# Antibody Fv designs against a Burkholderiaceae antitoxin

The target was a putative toxin-antitoxin system antitoxin component (TIGR02293 family) from Burkholderiaceae.

Target sequence, possibly a single domain: MPAMEKHSATARKAPQALRARAGSRAAAKPARRAAPAAAVSTIHLFDFPRVYQASGMERISVIRHGVSARDVGEMAARMKTSQDELIRRLGLKRTTVARKSQSASKLSSEQSERMVGLSKLIGQVQTIVEQSGEPKGFDAAEWLEHWLSHPNSALGGALPADFLDTIEGQELLGTLISQMQSGAYA

Starting Fv, numbered sequentially along each chain: VH: QVQLVQSGAEVKKPGASVKVSCKASGYVIFFYHINWVRQAPGQGLEWMGWISLGIEKTNYAQKVQGRVTMTADTSTSTAYMDLRSLRSDDTAVYYCARDLLFRNPYVGTGMSVWGQGTTVTVSS VL: DIVMTQTPLSLSVTPGQPASISCKSSQSLLDSDGDNLLYWYLQKPGQPPQLLIYEASNRYSGVPDRFSGSGSGTDFTLKISRVEAEDVGIYYCMQTVDSSSTFGQGTKVEIK

In silico complex, binder last:
């Protein structure tokens, strides 16, 4: 498929979930000329199950596009915690979040990755609960906040929240949550 | 579907202990409270406490505080209620019950799924 | 402990007629989100209790629409618009506001 012939010196991004119904070949043309980043936005950060169930490429697209700094406050509100506490847990800088929130600008891709990873953890919890019965009254973001804030015996008494500031730590927490679903929790 | 199945009837003497089991199926017990509620013959319902595996906490009714231990084993999906230093007024049917899901694991919501009950008789 | 007081304690109803049960708490049952943490259960003869109403006014899945809950704060009501034979049993209200739960004394509903 010679799609990239002088296609784009800057790289190839799968547009992006152009979806069978929404269009990707014909369509679009293309815009093909040079519009990949602006055309990518099919995953909303707060659609937690969708973020969790998305492919790695889809999450990478969101991370590269950037998460709005104002989303830090919205995430904290969803989790029923303070923005300052969330900033600390994710290893963000308070002054950076404040400045970028004022200017309606985006977090760096490193900072955005930690926000997307947190959204993914919430989505994991939500997905498990939806598969196991009645989800009425359940709030996965609030539940996860409580879980993060309490010593965990599988972590030797450490707080899971202390692992949110790195991607490796977030992956460890995802593995721990998966083990709870399977009954392999030790 | 979602089901709680309890262990069989027990007859005990005053001063003994009883441990009632509650086996859950059809859901992941880690994300729910399991409550214990008892009912003495001819009497109303009395909440005894709950266990939340997610936050590794138990919460006991004041009346039984110090005499009850609630535990659970996620690998077998089974909750347990151990009541010690039994007295004749502990004679009751003991129910386990699962809460509705909700946002705050420190607060009960409502017991949507109930076990069949376990009769415990304490007599000399 | 929050005391839950039900009235009446016993109710005899002609089939097809309405029934109403009051539940009063010694303290407000509103949580910080404005939800009333009040629940209604029916215990039919020989059976475990079953959930009817959660958070004062919401019918649990599968509960007929002839059951409705209302009230806020300290005063709550369960209504059955037309009592049927299968509605016989003992009705309990319950609160979950403080770290413990307490039930009302129960209201026995019979068909006359």
């Amino acid at each position: 498929m010679p799609a990239m012939e002088k296609h784009s010196a800057t790289a190839r991004k799968a547009p992006q979930a152009l979806r069978a119904r929404a269009g990707s070949r014909a369509a679009a043309k293309p815009a093909r000329r040079a519009a990949p980043a602006a055309a990518v936005s099919t995953i909303h950060l707060f659609d937690f199950p969708r973020v969790y169930q998305a492919s790695g490429m889809e999450r990478i697209s969101v991370i590269r596009h950037g998460v709005s700094a104002r989303d830090v406050g919205e995430m904290a509100a969803r989790m029923k915690t303070s923005q300052d506490e969330l900033i600390r847990r994710l290893g963000l800088k308070r002054t950076t979040v404040a400045r970028k929130s004022q200017s309606a600008s985006k977090l760096s891709s490193e900072q955005s990755e930690r926000m997307v990873g947190l959204s993914k953890l919430i989505g994991q919890v939500q997905t498990i609960v939806e598969q196991s019965g009645e989800p009425k009254g359940f709030d996965a973001a609030e539940w996860l906040e409580h879980w993060l804030s309490h010593p965990n015996s599988a972590l030797g008494g450490a707080l899971p929240a202390d692992f949110l500031d790195t991607i490796e730590g977030q992956e460890l927490l995802g593995t721990l949550i998966s083990q709870m679903q399977s009954g392999a929790y030790a | 579907q979602v089901q709680l199945v309890q262990s069989g009837a027990e007859v005990k003497k005053p001063g003994a202990s009883v441990k009632v089991s509650c086996k859950a199926s059809g859901y992941v017990i880690f994300f729910y409270h399991i409550n214990w509620v008892r009912q003495a013959p001819g009497q109303g319902l009395e909440w005894m406490g709950w266990i939340s595996l997610g936050i590794e906490k138990t919460n006991y009714a004041q009346k039984v505080q110090g005499r009850v231990t609630m535990t659970a084993d996620t690998s077998t999906s089974t909750a347990y209620m151990d009541l010690r230093s039994l007295r004749s007024d502990d004679t009751a049917v003991y129910y386990c019950a699962r809460d509705l899901l909700f946002r705050n694991p420190y607060v009960g919501t409502g017991m949507s799924v109930w076990g069949q009950g376990t009769t415990v008789t304490v007599s000399s | 402990d929050i005391v839950m007081t039900q009235t009446p304690l016993s109710l005899s109803v002609t089939p097809g007629q309405p029934a109403s049960i009051s539940c009063k708490s010694s303290q407000s049952l509103l949580d910080s989100d404005g939800d009333n943490l009040l629940y209604w259960y029916l215990q039919k003869p020989g059976q475990p209790p079953q959930l009817l109403i959660y958070e004062a006014s919401n019918r649990y899945s599968g509960v007929p629409d002839r059951f409705s809950g209302s009230g806020s704060g300290t005063d709550f009501t369960l209504k059955i618009s037309r009592v049927e034979a299968e509605d016989v049993g003992i009705y309990y209200c319950m609160q979950t506001v403080d770290s413990s739960s307490t039930f009302g004394q129960g209201t026995k509903v019979e068909i006359k």

Binding was never measured; every structure and outcome here is a computed prediction.

## VH tyrosine 27 to phenylalanine and isoleucine 55 to arginine

Tyr27 in CDR-H1 grazed target Ser132, and Ile55 in CDR-H2 rested against target His146. This design was predicted to underperform the starting Fv, which remained the current lead. No reliable pose emerged. A long, charged arginine may have suited the target's ring surface poorly, though the swaps were not tested separately.

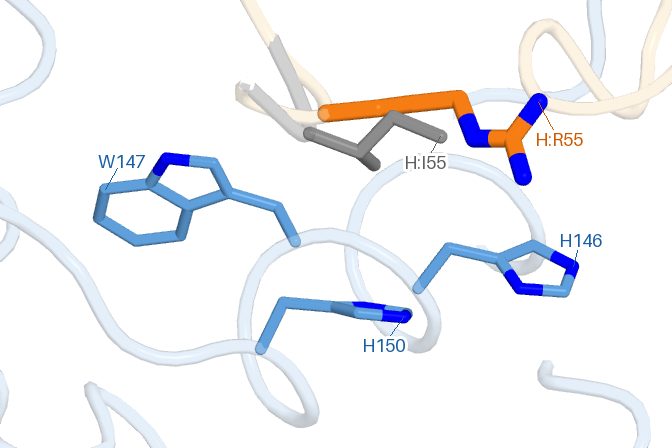
VH isoleucine 55 to arginine, overlaid on the earlier pose near target His146, Trp147 and His150, with the old side chain gray, the new one orange and target residues blue. In every panel, a dashed line is a polar contact in that particular model; a bond that most other predictions lack is treated as absent in the text.

## VH phenylalanine 30 to tryptophan and proline 105 to alanine

Phe30 lay against target Trp143 and Met180, while Pro105 in CDR-H3 met target His146. With both swaps, the Fv was expected to rank below the current lead as a binder. Its placement was uncertain. Extra bulk at 30 or a looser loop without proline could have been responsible.

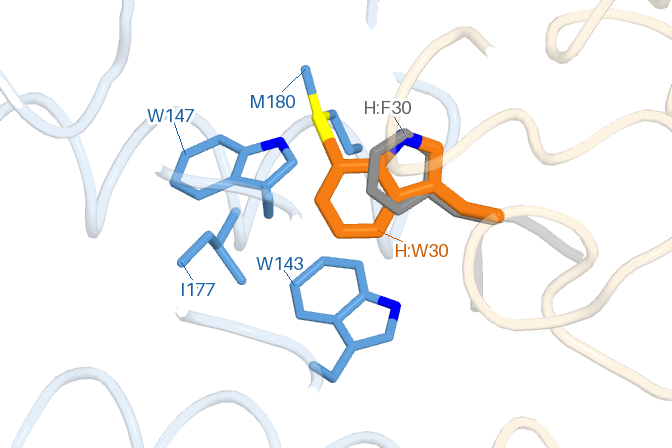
VH phenylalanine 30 to tryptophan, with target Trp143, Trp147, Ile177 and Met180.

## VH tyrosine 32 to phenylalanine and VL tyrosine 60 to phenylalanine

VH Tyr32 brushed target Ser132 and Glu134, and VL Tyr60 hydrogen-bonded to that glutamate. The modelled variant seemed a weaker binder than the current lead and could not be placed confidently. Both swaps removed a hydroxyl, plausibly depriving target Glu134 of polar partners.

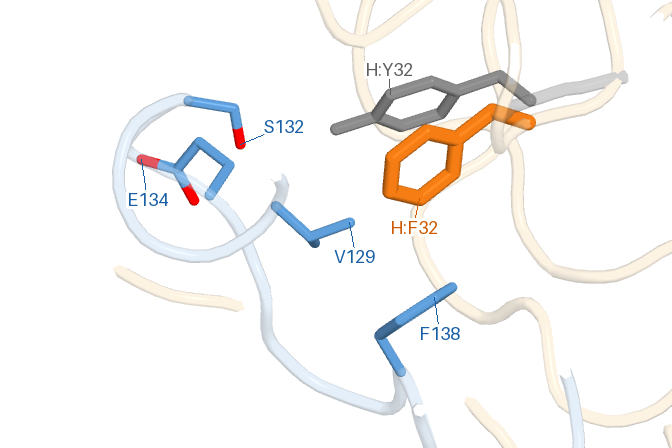
VH tyrosine 32 to phenylalanine, with target Val129, Ser132, Glu134 and Phe138.

## VH phenylalanine 30 to aspartate and VL aspartate 33 to glutamate

VH Phe30 covered target Trp143 and Met180, and VL Asp33 formed a salt bridge with target Lys80. Together, the swaps reduced predicted binding relative to the current lead. No dependable pose resulted. Glutamate preserved the VL charge, so a carboxylate facing a hydrophobic patch at VH 30 was the likelier cause.

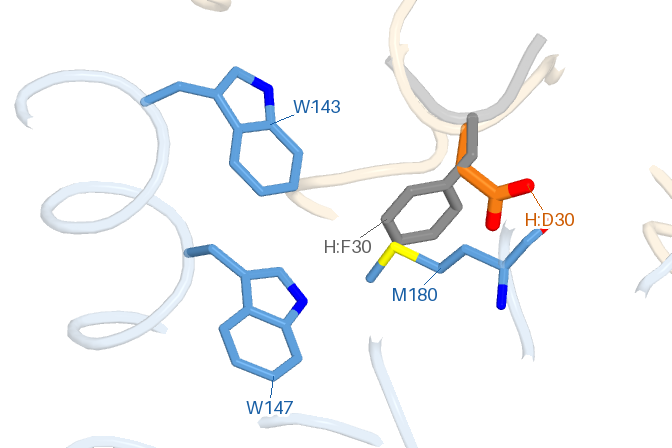
VH phenylalanine 30 to aspartate, with target Trp143, Trp147 and Met180.

## VH phenylalanine 30 to arginine and phenylalanine 102 to tyrosine

Phe30 sat on target Trp143 and Met180, while Phe102 skimmed the target loop from Gly137 to Asp139. Predicted affinity fell far below that of the current lead, and the pose was again unresolved. The patch may have disfavored either charge, although the added hydroxyl at 102 could also have contributed.

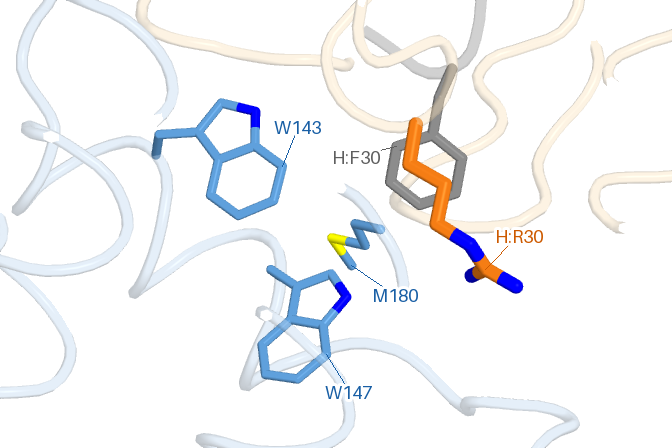
VH phenylalanine 30 to arginine, with target Trp143, Trp147 and Met180.

## VH valine 28 to asparagine and tyrosine 32 to histidine

Val28 leaned on target Gln181, and Tyr32 lightly touched target Ser132 and Glu134. This design was predicted to outperform the starting Fv and became the current lead, carrying both swaps forward.

Asn28 kept the Gln181 contact, and His32 grazed only Ser132. Elsewhere, VH Gly54 and Arg103 gained backbone hydrogen bonds to target Trp147 and Trp143 respectively, and VH Asn104 settled against target His146. Small polar residues at this edge may have let the loops seat better.

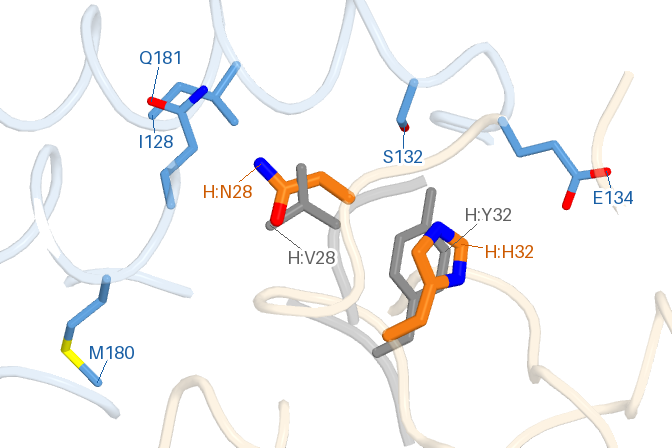
VH valine 28 to asparagine and tyrosine 32 to histidine, with target Ile128, Ser132, Glu134, Met180 and Gln181.

## VH phenylalanine 31 to methionine and phenylalanine 102 to lysine

Phe31 nestled among target Val125, Ile128, Val129 and Trp143, while Phe102 brushed target Gly137, Phe138 and Trp143. With these swaps, the Fv was predicted to rank below the current lead as a binder.

Met31 kept Val129 and Trp143 and reached Phe138, but lost Val125 and Ile128. Lys102 remained peripheral, and VH Arg103 lost its backbone bond to target Trp143. A flexible methionine probably filled the pocket less completely than a ring.

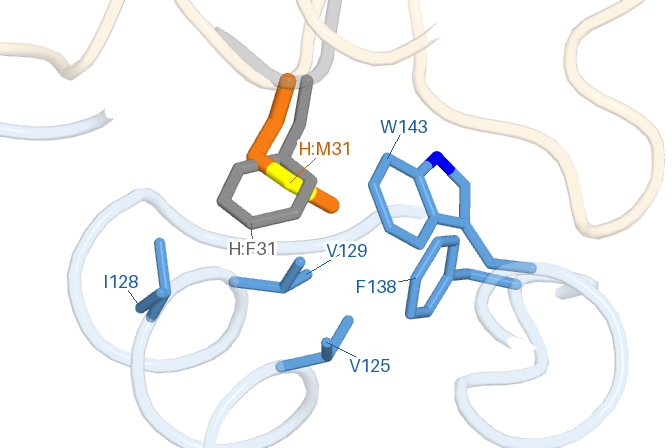
VH phenylalanine 31 to methionine, with target Val125, Ile128, Val129, Phe138 and Trp143.

## VH glycine 54 to alanine

Gly54 in CDR-H2 hydrogen-bonded through its backbone to target Trp147. The modelled variant appeared to be a stronger binder and became the current lead.

Ala54 retained that bond and added packing against target Trp143. VH Ile55 gained contact with target His150, and VH Glu56 with target Asn152 and Ser153. VH Arg103 lost a backbone bond to target Gly137, and VH Tyr106 stopped packing against His150. The methyl probably filled a small gap and steadied the loop.

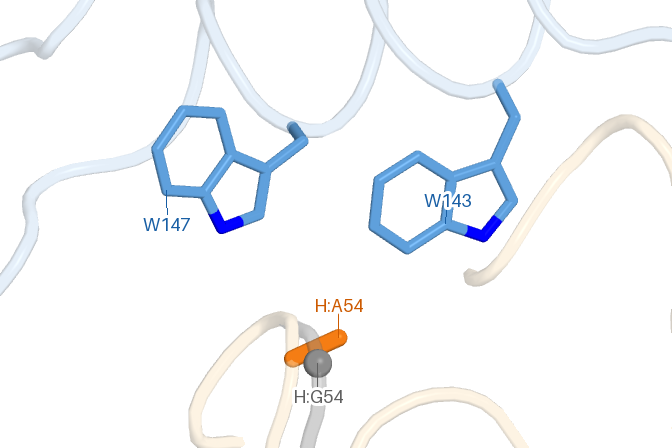
VH glycine 54 to alanine, with target Trp143 and Trp147.

## VH isoleucine 29 to leucine and tyrosine 106 to aspartate

Ile29 barely reached target Ala184, and Tyr106 lay against target His146. The pair boosted predicted binding, and this design became the current lead.

Leu29 made no consistent target contact, while Asp106 hydrogen-bonded to target His150. VH Asn104 gained a hydrogen bond to target His146, though VH Phe30 lost contact with target Trp147. Short polar groups plausibly suited the histidines, but neither swap could be credited alone.

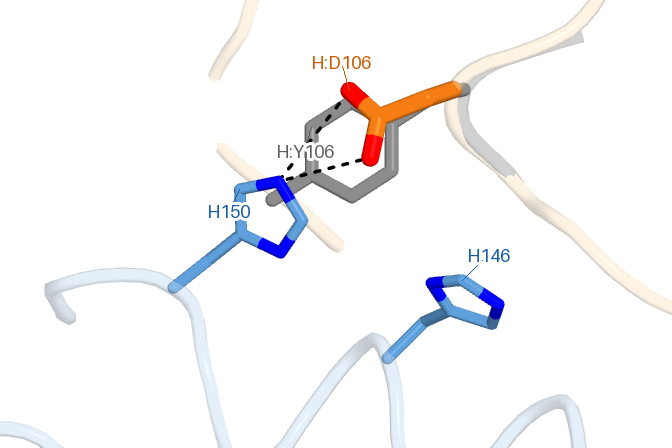
VH tyrosine 106 to aspartate, with target His146 and His150.

## VH tyrosine 27 to leucine and asparagine 104 to histidine

Tyr27 grazed target Ala184, while Asn104 both packed against and hydrogen-bonded to target His146. Predicted affinity weakened sharply against the current lead, and no trustworthy pose remained. Histidine may have failed to reproduce the amide's fit, or losing the ring at 27 may have unsettled CDR-H1.

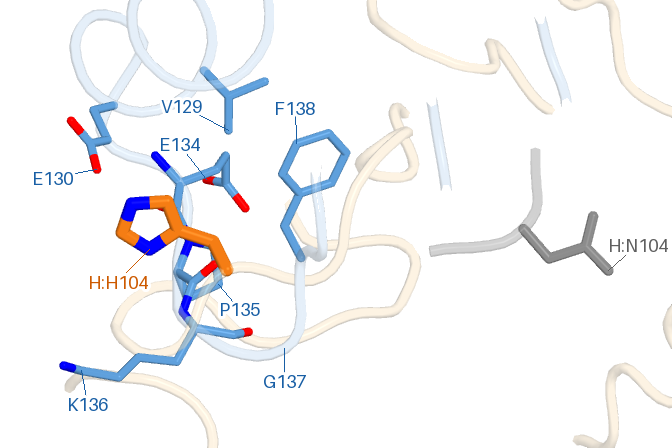
VH asparagine 104 to histidine, overlaid on the earlier pose, with target Val129, Glu130 and the stretch from Glu134 to Phe138.

## VH glutamate 56 to threonine and proline 105 to phenylalanine

Glu56 lay along target Asn152 and Ser153, hydrogen-bonding to the serine's side chain and backbone. Pro105 rested on target Trp143 and His146. This design was predicted to underperform the current lead by a wide margin.

The pose shifted. Thr56 made only glancing contacts, while Phe105 spread onto target Trp147 and His150. CDR-H1 gained contacts, but VH Leu101 left target Val129, and VH Arg103 and Asn104 lost their bonds to target Trp143 and His146. Extra packing apparently could not replace the lost hydrogen bonds.

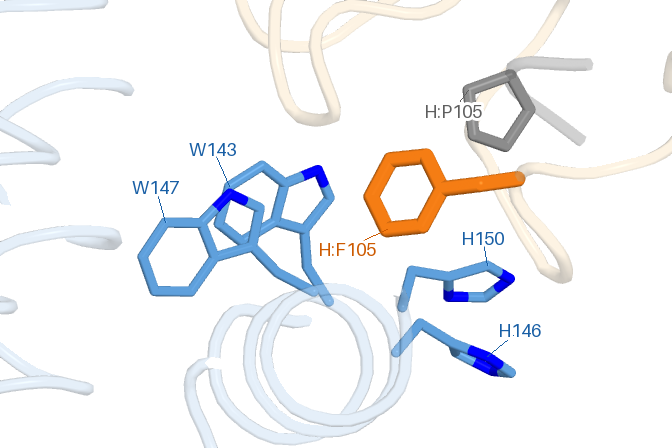
VH proline 105 to phenylalanine, with target Trp143, His146, Trp147 and His150.

## VH aspartate 106 to leucine and VL aspartate 33 to alanine

VH Asp106 hydrogen-bonded to target His150, and VL Asp33 now sat near the like-charged target Glu142. With both swaps, the Fv was expected to rank alongside the current lead as a binder, and neither was kept.

Leu106 packed against His150, Ala33 had no steady contact, and VH Phe30 regained target Trp147. Either position 106 tolerated both chemistries, or relief of the charge repulsion offset a loss.

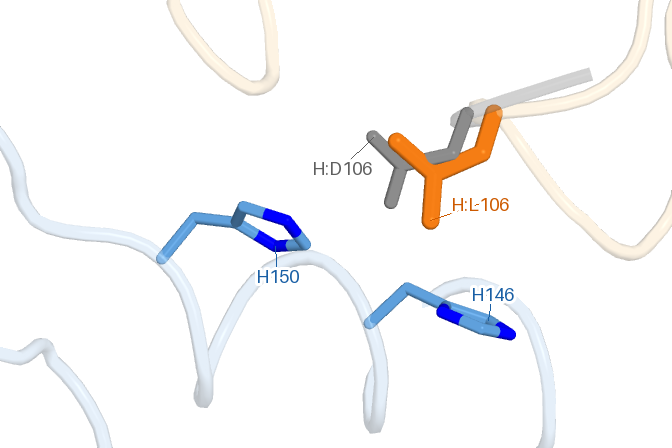
VH aspartate 106 to leucine, with target His146 and His150.

## VH phenylalanine 30 to tryptophan and leucine 100 to alanine

Phe30 contacted target Trp143 and Met180, and Leu100 brushed target Glu134. In the model, this variant seemed a weaker binder than the current lead.

Trp30 kept both contacts and added target Trp147. Ala100 had no stable contact, and VH Leu101 came away from target Phe138. Leu100 may have supported CDR-H3, but both designs containing Trp30 fared worse, so its bulk remained suspect.

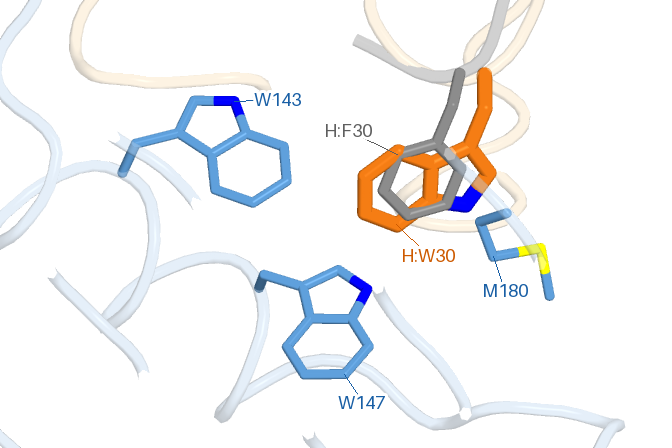
VH phenylalanine 30 to tryptophan, with target Trp143, Trp147 and Met180.

## VH asparagine 104 to threonine

Asn104 lay against target His146 and hydrogen-bonded to it. This swap reduced predicted binding relative to the current lead.

Thr104 packed against target Glu142 and His146 without the hydrogen bond. VH Asp106 bonded to His146 instead, and VH Phe102 reached target Pro135, but VH Arg103 lost its Glu142 contact and its backbone bond to target Trp143. Asparagine's reach and shape probably kept this loop aligned, consistent with the histidine result.

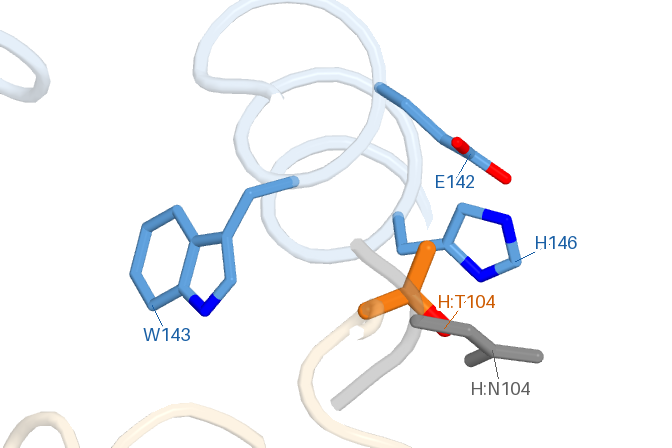
VH asparagine 104 to threonine, with target Glu142, Trp143 and His146.

## The best design and what the target favored

The best design carried VH Asn28, Leu29, His32, Ala54 and Asp106. It was predicted to bind far better than the starting Fv, with moderate confidence in the interface.

Final sequence: VH: QVQLVQSGAEVKKPGASVKVSCKASGYNLFFHHINWVRQAPGQGLEWMGWISLAIEKTNYAQKVQGRVTMTADTSTSTAYMDLRSLRSDDTAVYYCARDLLFRNPDVGTGMSVWGQGTTVTVSS VL: DIVMTQTPLSLSVTPGQPASISCKSSQSLLDSDGDNLLYWYLQKPGQPPQLLIYEASNRYSGVPDRFSGSGSGTDFTLKISRVEAEDVGIYYCMQTVDSSSTFGQGTKVEIK

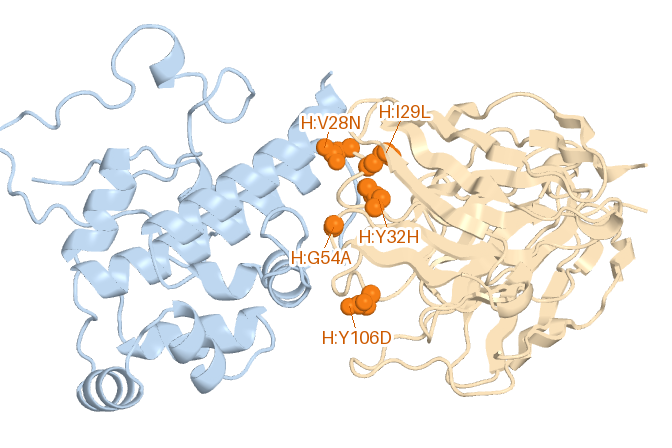
The final complex, with the target pale blue, the Fv pale orange and side chains differing from the start as orange spheres.

The predictions favored a hydrophobic core around target Trp143. VH Phe30 covered it and target Met180, VH Phe31 reached target Val125, Ile128 and Val129, and VH Leu101 met target Val129 and Phe138. Compact VH Ala54 and Pro105 also lay against Trp143, with VH Ile55 on target Trp147 and His150.

Around that core, they favored well-placed polar groups: VH Asn28 bonding to the backbone of target Met180 and Gln181, VH Glu56 to target Ser153, VH Arg98 to target Glu134 and VH Asn104 to target His146. Backbone bonds joined VH Ala54 to target Trp147 and VH Arg103 to target Trp143. VH 106 appeared to accept aspartate or leucine beside target His150.

The clearest thing to avoid was disturbing VH Asn104. Paired swaps also argued, less directly, against charge or bulk at VH 30, methionine at VH 31, arginine at VH 55, shortening VH Glu56, replacing VH Pro105 and removing the hydroxyl of VL Tyr60.